The target is 8-oxo-dGTP diphosphatase from Albimonas, possibly a single domain of the protein, and the binder is a 71-residue minibinder. All structures and outcomes described here are computed, and none has been measured.

Target sequence: MTRHPGPLGPAQGDPDEAFALAAPWERPGEEAAAAVYAVDEAGRILMQLRDDLPGLAGAGRWSPFGGGVEPGETLREAAVREFLEETGLHLAPRGLVPWARAISGRASRMRLYTYLARLPAPAEAIRLGEGAGFALWTPRQMRAIPLTQALAEASLALAGRIEAGTLPPLD

Starting design: MSKLEKAMELYEKLNKGKNISSEEFIELVQEVFEIYIGEKPSLEDVGFFNKKKLRRVLKRLIIDLREEEEE

Structure prediction before any mutation:
Amino acid sequence: MTRHPGPLGPAQGDPDEAFALAAPWERPGEEAAAAVYAVDEAGRILMQLRDDLPGLAGAGRWSPFGGGVEPGETLREAAVREFLEETGLHLAPRGLVPWARAISGRASRMRLYTYLARLPAPAEAIRLGEGAGFALWTPRQMRAIPLTQALAEASLALAGRIEAGTLPPLD
Amino acid sequence: MSKLEKAMELYEKLNKGKNISSEEFIELVQEVFEIYIGEKPSLEDVGFFNKKKLRRVLKRLIIDLREEEEE
């Protein structure tokens, strides 16, 4: 049995190939964003209702929490930072599991990377820093809400994986 | 009552209610989310920033529901 990399995961960075394609990967742009689908023990997914303000991408639609990768950050560092800023909850970088990647429909063609994680606390502990609101949605409910376009396929695929009981272990 | 009619009712209730208690606000949030998913979510599973943002979300929801009826 070959030895796995062990505790060095976040420091090594995740390659694009670790993330399943949620849409055609055509001419990805230079900028990236990282987001987290936090899943609770009941298989519900924490989602953000985007703020309905002029010029704000995805306003009025649901998305995982996340945001732009800053210079010098890995994808995991950005995902953890954005999740903390937006929810007040801490994630362990080693507990993130690469999920899916997509390209934003905006002119920048921003690369969007998503992780799965265990929701680290009950939703009552959330201190919402951005957006209009949040909810823990079941897989069935995920199919009923308006999702951000770029991540709709990734979100629905996650819902299907949870319903099928084939989600990778989350700690 | 249709989703559009419910959304309009909640929007009017929010706009005309000057002193909405915390309990009344939470109930409105549950009713708004019910429009999205067809059932009331548990209070501990949802959150909303404030009354001003709820009003804006309702306005967006009404616009979207009207567009669906025009199809």
């Amino acid at each position: 049995m070959t030895r796995h990399p062990g505790p060095l995961g976040p420091a090594q960075g995740d390659p694009d190939e670790a993330f399943a394609l949620a849409a055609p990967w055509e001419r990805p742009g230079e900028e990236a964003a990282a987001a987290v689908y936090a899943v609770d023990e009941a298989g519900r997914i924490l989602m953000q209702l985007r703020d309905d303000l002029p010029g704000l991408a995805g306003a009025g639609r649901w998305s995982p929490f996340g945001g732009g990768v800053e210079p010098g950050e890995t994808l995991r560092e950005a995902a953890v930072r954005e999740f903390l800023e937006e929810t007040g909850l801490h994630l362990a970088p080693r507990g993130l599991v690469p999920w899916a990647r997509a390209i934003s429909g905006r002119a920048s063609r921003m690369r969007l990377y998503t992780y799965l994680a265990r929701l680290p606390a009950p939703a009552e502990a959330i201190r919402l820093g951005e957006g209009a609101g949040f909810a823990l949605w079941t897989p069935r409910q995920m199919r009923a809400i308006p999702l951000t376009q770029a991540l709709a396929e990734a979100s629905l695929a996650l819902a299907g994986r949870i319903e099928a009981g084939t989600l990778p272990p989350l700690d | 009552m249709s989703k559009l009619e419910k959304a309009m009712e909640l929007y009017e209730k929010l706009n005309k209610g000057k002193n909405i208690s915390s309990e009344e606000f939470i109930e409105l949030v549950q009713e708004v989310f019910e429009i999205y998913i067809g059932e009331k979510p548990s209070l501990e599973d949802v959150g909303f920033f404030n009354k001003k943002k709820l009003r804006r979300v309702l306005k967006r929801l009404i616009i979207d529901l009207r567009e669906e009826e025009e199809e």

The binder lays a short strand along the target's A132–L136 strand, with backbone hydrogen bonds from binder D45, G47 and F49 to target L136, F134 and A132. On one side, the binder's second helix sets F33, Y36 and I37 against a largely hydrophobic patch that includes target W62, W137 and P146. On the other, its third helix rests V57 on target L49 and offers K53, R56 and R60 to the acidic target residues D51 and D52.

Every mutation is in the binder. Each trial is made from, and compared with, the current lead, which is the best design so far.

## Trial 1

F48→Y, F49→Y and R56→S come together. F48 touches target L49 and A132, F49 bonds to A132 through its backbone, and R56 forms a salt bridge with target D51. Predicted affinity decreases. The variant cannot be placed reliably, so the added hydroxyls and the missing charge all remain suspects.

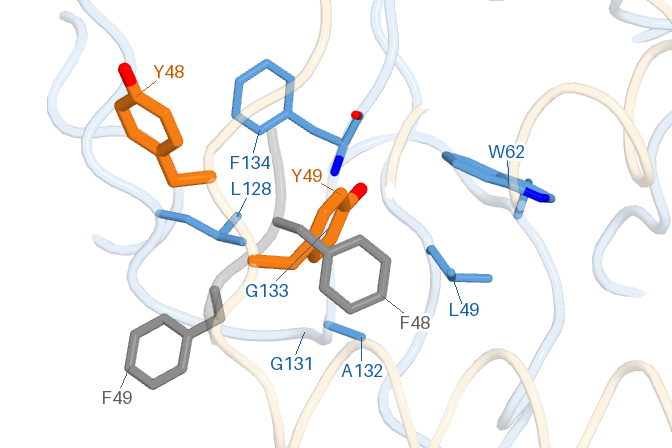
F48→Y and F49→Y, overlaid on the earlier pose near target L49, L128 and A132, with old side chains gray, new ones orange and target residues blue. In every panel, a dashed line is a polar contact in that particular model; the text goes by what most predictions agree on, which may be fewer bonds.

## Trial 2

The mutations are F33→S, E44→D, G47→T and F48→L. F33 lies against target W62, A135 and W137, E44 meets target E124, G47 pairs with target F134, and F48 touches target L49 and A132. Predicted affinity falls sharply, and no dependable pose emerges. Losing the ring at 33 or crowding the strand at 47 could be responsible, but neither is tested alone.

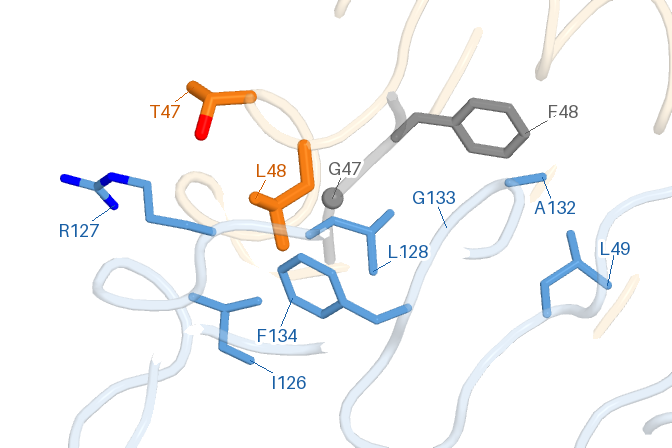
F48→L and G47→T, overlaid on the earlier pose near target L49, A132 and F134.

## Trial 3

D45→W replaces a residue that forms a salt bridge with target R44 and meets target L136 through both contact and a backbone hydrogen bond. The mutation is expected to reduce affinity, and the binder's placement becomes uncertain. Tryptophan cannot supply the negative charge that suits R44, and its bulk may also disturb the end of the strand pairing.

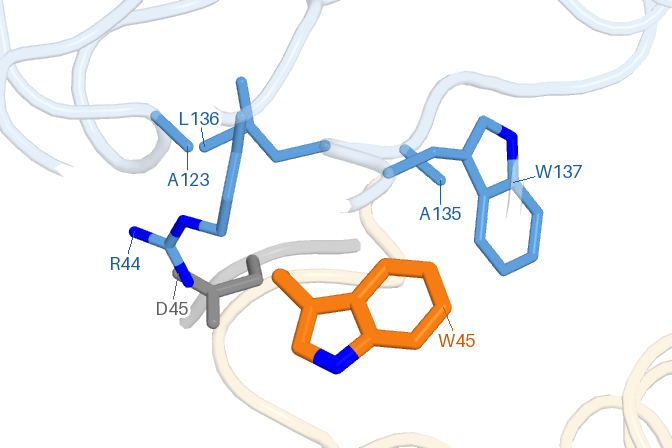
D45→W near target R44, L136 and W137.

## Trial 4

F33→W and Y36→R alter the residues facing the target's W62 patch and P146, while R56→Y and R60→L replace the partners of target D51 and D52. The set is predicted to destabilize the complex severely. Without a trustworthy pose the cause stays open, though removing basic residues from an acidic loop while adding charge to a hydrophobic patch plausibly hurts both sides.

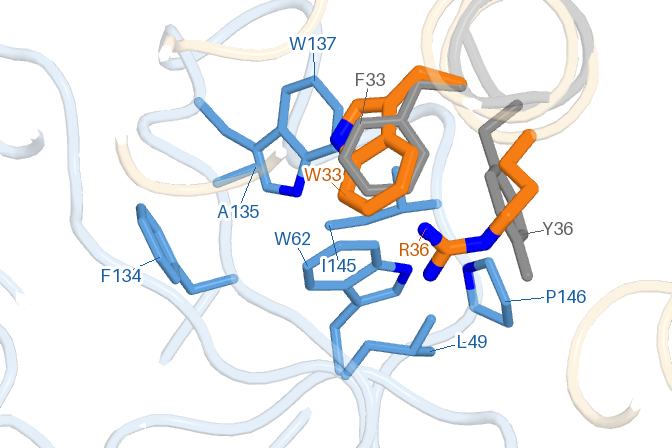
Y36→R and F33→W, overlaid on the earlier pose near target W62, W137 and P146.

## Trial 5

Y36→K exchanges the ring resting on target P146 for a flexible, charged chain. Predicted affinity falls, and the model no longer settles on a pose. Aromatic rings stack well against proline, so the likely cost is the loss of that flat surface.

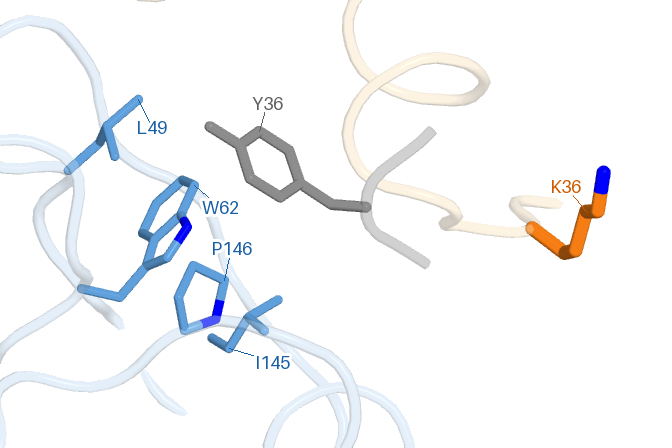
Y36→K, overlaid on the earlier pose near target W62, I145 and P146.

## Trial 6

V57→L lengthens the side chain that touches target L49. Despite the similar chemistry, predicted affinity decreases steeply. There is no reliable pose to inspect, but leucine branches farther from the backbone than valine, and that shape may fit this spot poorly.

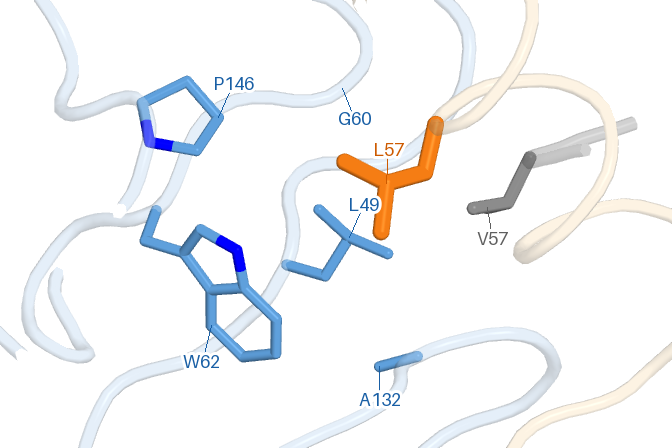
V57→L near target L49, W62 and A132.

## Trial 7

This trial combines E39→M, E44→Q and R60→H. E39 hydrogen-bonds to target Q141, E44 touches target E124, and R60 forms a salt bridge with target D52. Together they are expected to reduce affinity greatly, leaving the binding mode unresolved. Methionine is a poor hydrogen-bond partner and histidine is short and mostly neutral, so lost polar pairings may contribute.

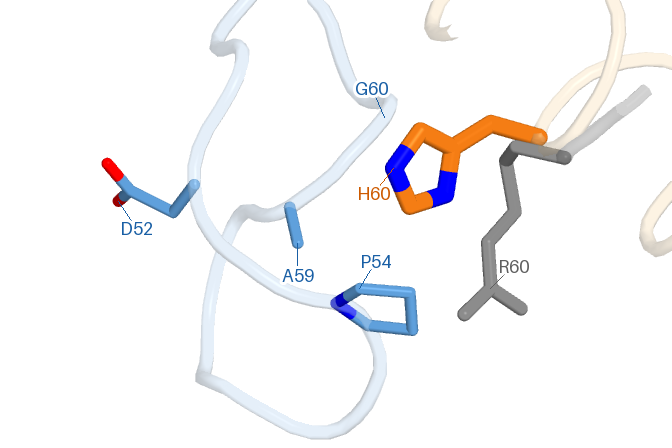
R60→H near target D52, P54 and A59.

## Trial 8

Y36→D changes the residue on target P146, and G47→L and F49→Y change residues whose backbones pair with target F134 and A132. A large decrease in predicted affinity follows, with no credible placement. Losing the ring at 36 would echo Y36→K, although the bulk added at 47 could matter too.

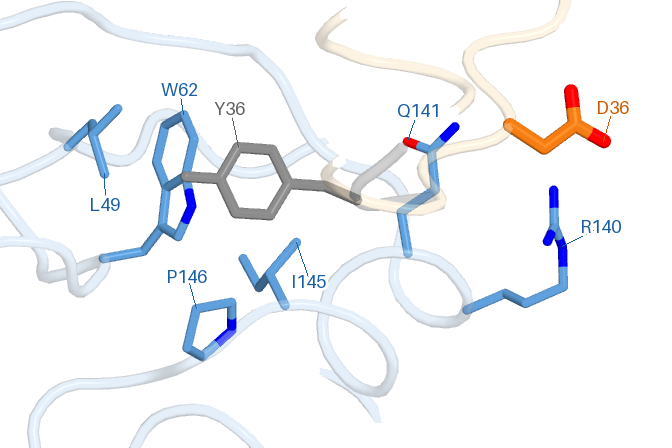
Y36→D, overlaid on the earlier pose near target W62, I145 and P146.

## Trial 9

I37→T puts a smaller, more polar residue where isoleucine touches target W137 and Q141. Predicted affinity rises sharply, and the variant becomes the current lead. T37 keeps the same neighbors, and binder R56 gains contact with target D52. The contacts alone do not explain so large a gain. Threonine may let the helix settle more comfortably, with a hydroxyl that suits the polar surroundings of Q141.

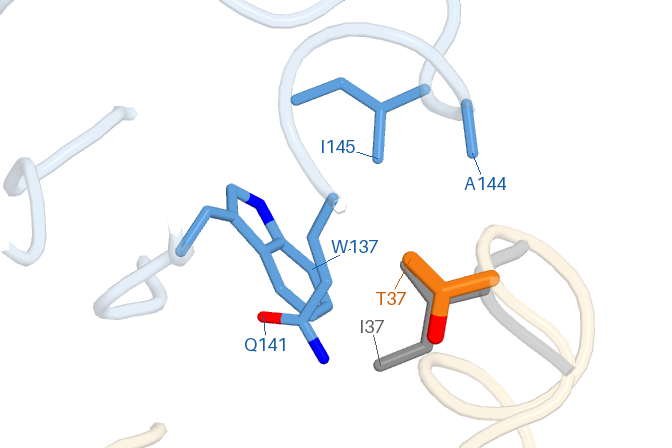
I37→T near target W137, Q141 and A144.

## Trial 10

The mutations are E27→D, F33→Y, E44→K and F49→G. E27 has no lasting target contact, F33 lies against target L49, W62, A135 and W137, and E44 touches target E124. F49 contacts target L128 and G129 while pairing with A132. The combination is predicted to stabilize the complex and is carried forward.

Y33 adds a hydrogen bond to the backbone of target F134. K44 stays beside the acidic E124, though close to the like charge of target R44. G49 keeps the strand pairing, and binder K53 leaves target D51 to bond with the backbone of target G129, E130 and G131. Removing the ring at 49 may make room for that move, but no mutation can be credited individually.

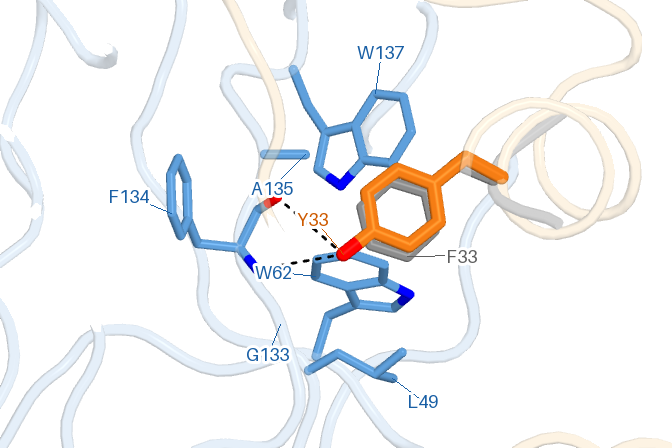
F33→Y near target W62, F134, A135 and W137.

## Trial 11

K44→M, G49→V and R56→I are applied together. K44 sits by target E124 and R44, G49 pairs with target A132, and R56 bridges to target D51 while touching D52 and L53. Predicted affinity decreases substantially.

M44 still touches E124, but V49 loses the backbone bond, and I56 meets target D51 and A59 without a salt bridge. Binder K53 returns to D51, giving up target G129 and E130. This reversal fits the idea that a side chain at 49 obstructs K53, though the other mutations may share the blame.

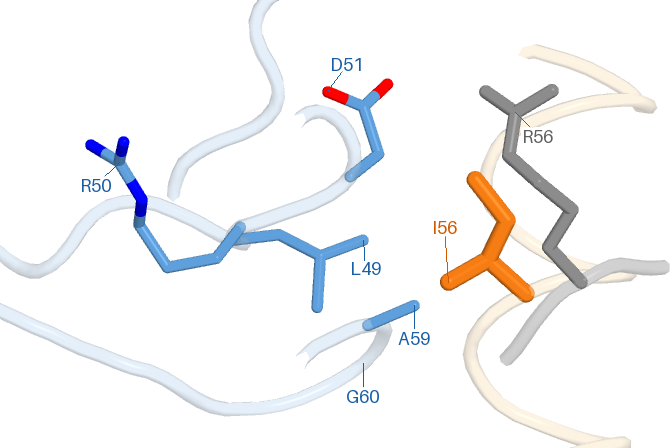
R56→I near target D51 and A59, with the old binder overlaid on the new pose.

## Trial 12

Y11→L and L43→A change residues with no persistent target contact, and F48→M changes one touching target L49, A132 and G133. These are expected to enhance affinity, and the variant takes over as the current lead.

M48 retains only A132, binder T37 gains target A144, and binder Y33 loses its hydrogen bond to target F134. The contacts offer no clear explanation. A flexible methionine may fit more easily, or the other mutations may help the binder's own fold.

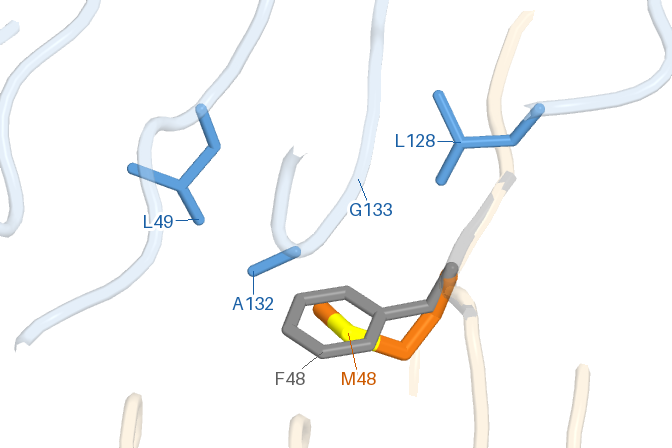
F48→M near target L49, A132 and G133.

## Trial 13

V57→I adds a carbon to the residue on target L49. Predicted affinity is essentially unchanged, and the current lead stays. I57 keeps L49 and also reaches target A132. Isoleucine shares valine's branching next to the backbone, which suggests that leucine's difficulty is one of shape rather than size.

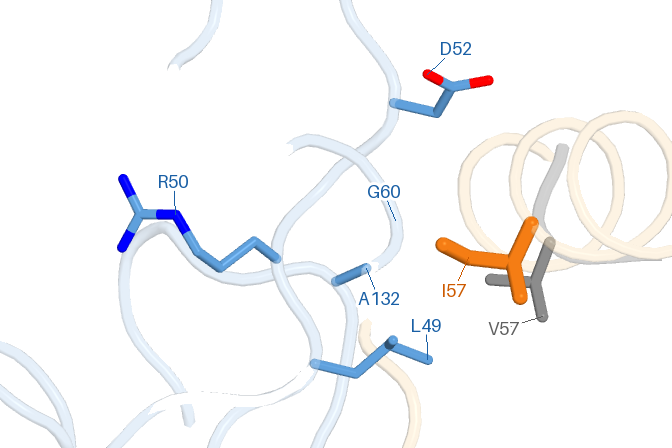
V57→I near target L49 and A132.

## Trial 14

I63→R changes a third-helix residue that makes no sustained contact with the target. Predicted affinity holds level, so the mutation is not kept. R63 forms a salt bridge with target D52, while binder R60 gains a bond to the backbone of target A59 but comes near the like-charged target R61. Binder T37 loses target A144. These gains and costs may cancel.

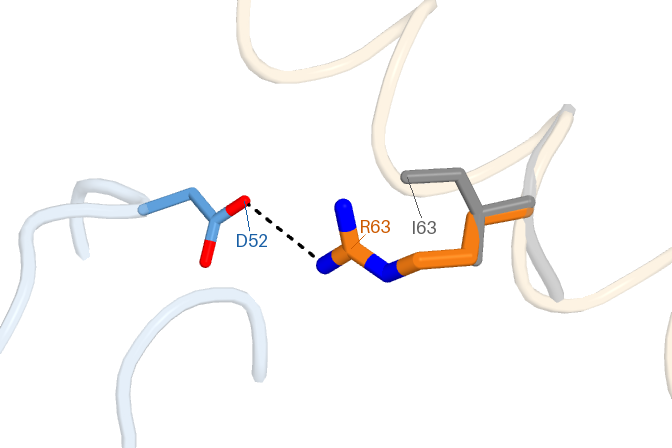
I63→R beside target D52.

## Trial 15

I20→M joins V57→I and I63→R. Of the old residues, only V57 has a steady target contact, with L49. Predicted affinity stays about the same, and the current lead is retained. M20 remains off the interface, while I57 again reaches target A132 and R63 pairs with target D52. Combining these extra contacts brings no evident benefit.

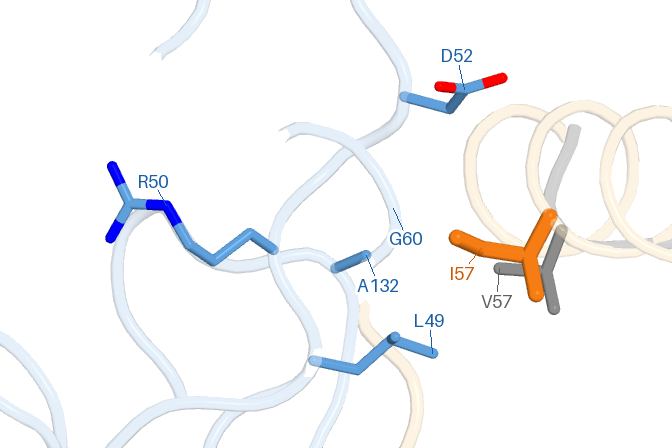
V57→I near target L49, D52 and A132.

## Trial 16

Y33→L and T37→N alter the helix face lying against target W62, W137 and Q141. D45→E and V46→P alter the residues meeting target R44, L136 and A135. The set is predicted to destabilize the complex strongly, and no pose can be trusted. Proline is poorly suited to a strand and leucine lacks the broad ring at 33, but their effects cannot be separated from the rest.

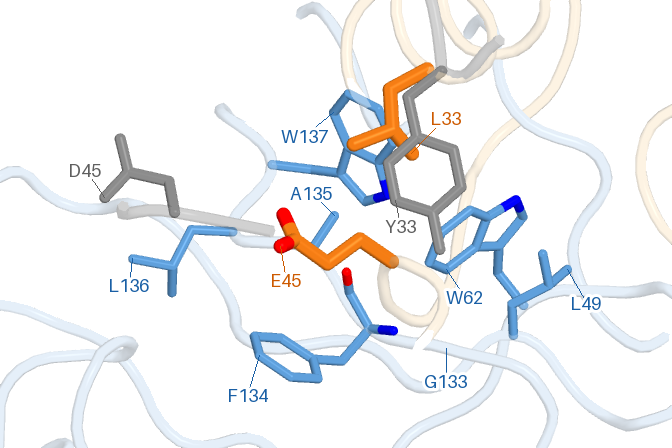
Y33→L and D45→E, overlaid on the earlier pose near target W62, L136 and W137.

## Trial 17

The mutations are Y36→Q, K44→E, M48→G and V57→I. Y36 touches target W62, I145 and P146, and the others touch target E124, A132 and L49, respectively. Predicted affinity falls a long way.

The binder shifts. Q36 hydrogen-bonds to target W62 and the G60 backbone, E44 and G48 only graze the target, and I57 meets target L49 and D51. Binder T37 and E39 lose target Q141, and K53 loses target G131. Since V57→I is neutral alone, the likelier causes are lost packing at 36 and 48, or an acid facing E124.

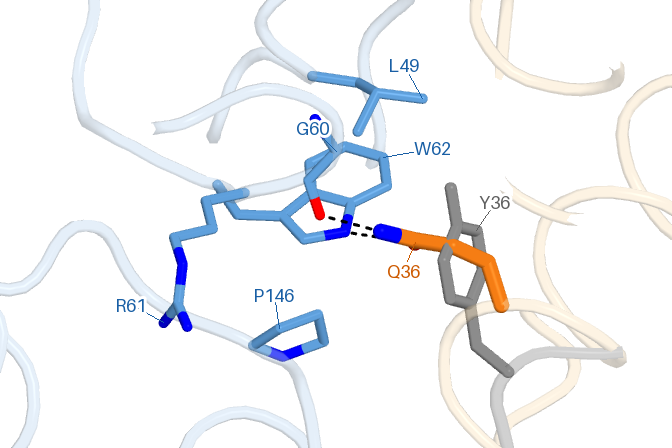
Y36→Q near target G60, W62 and P146, with the old binder overlaid on the new pose.

## Trial 18

Y33→F removes the hydroxyl from the ring against target L49, W62, A135 and W137. Predicted affinity shows little change, and the current lead stands. F33 keeps these neighbors except W137, while binder M48 gains target G133 and T37 loses target A144. The ring appears to matter more than its hydroxyl.

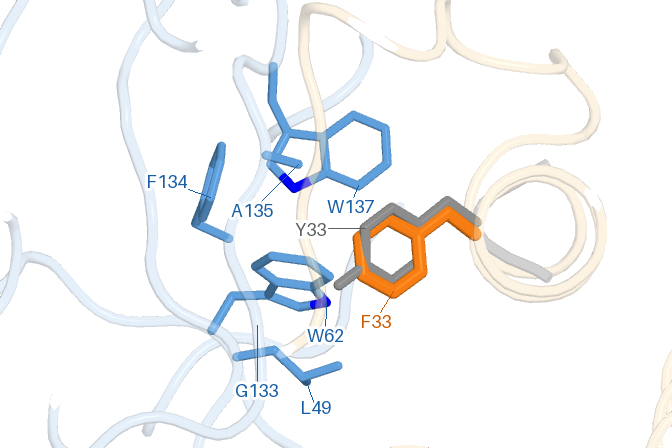
Y33→F near target L49, W62, A135 and W137.

## The final design

The best design overall comes from trial 12. It carries Y11→L, E27→D, F33→Y, I37→T, L43→A, E44→K, F48→M and F49→G. Its predicted affinity is far above that of the start, and its interface is modelled with confidence.

Final design: MSKLEKAMELLEKLNKGKNISSEEFIDLVQEVYEIYTGEKPSAKDVGMGNKKKLRRVLKRLIIDLREEEEE

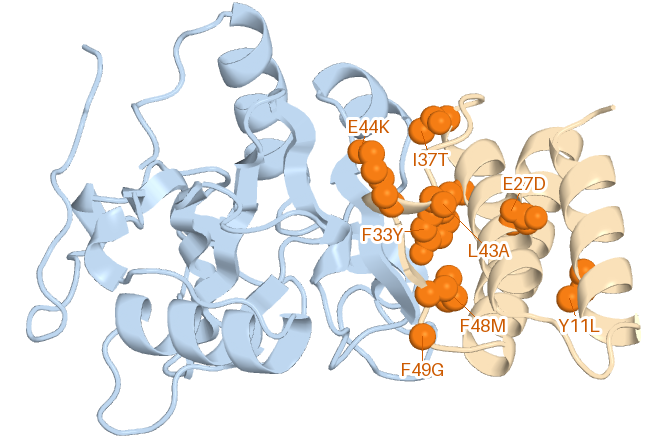
The whole final complex, with the target pale blue, the binder pale orange and the side chains that differ from the start as orange spheres.

## What this target wants

The predictions favor a strand paired with target A132–L136, flanked by well-fitted helices. Binder D45 supplies an acid for target R44, and V46 rests on target A135. Glycines at 47 and 49 and methionine at 48 feature in the best design, although these choices are only tested in combinations.

On the second helix, the predictions favor phenylalanine or tyrosine at 33 against target W62 and A135, and tyrosine at 36 against target P146. Threonine at 37, beside target W137 and Q141, gives the clearest single gain, and binder E39 keeps a hydrogen bond to Q141 nearby. On the third helix, valine or isoleucine at 57 suits target L49. The best design also keeps K53 by the target G131 backbone, R56 on target L53 and R60 paired with target D52, while another arginine at 63 adds no predicted benefit.

The single mutations to avoid are tryptophan at 45, lysine at 36 and leucine at 57. With less certainty, the predictions also disfavor losing the ring at 33, adding bulk at 47 or 49, placing proline in the strand and removing the arginines that face the target's acidic loop.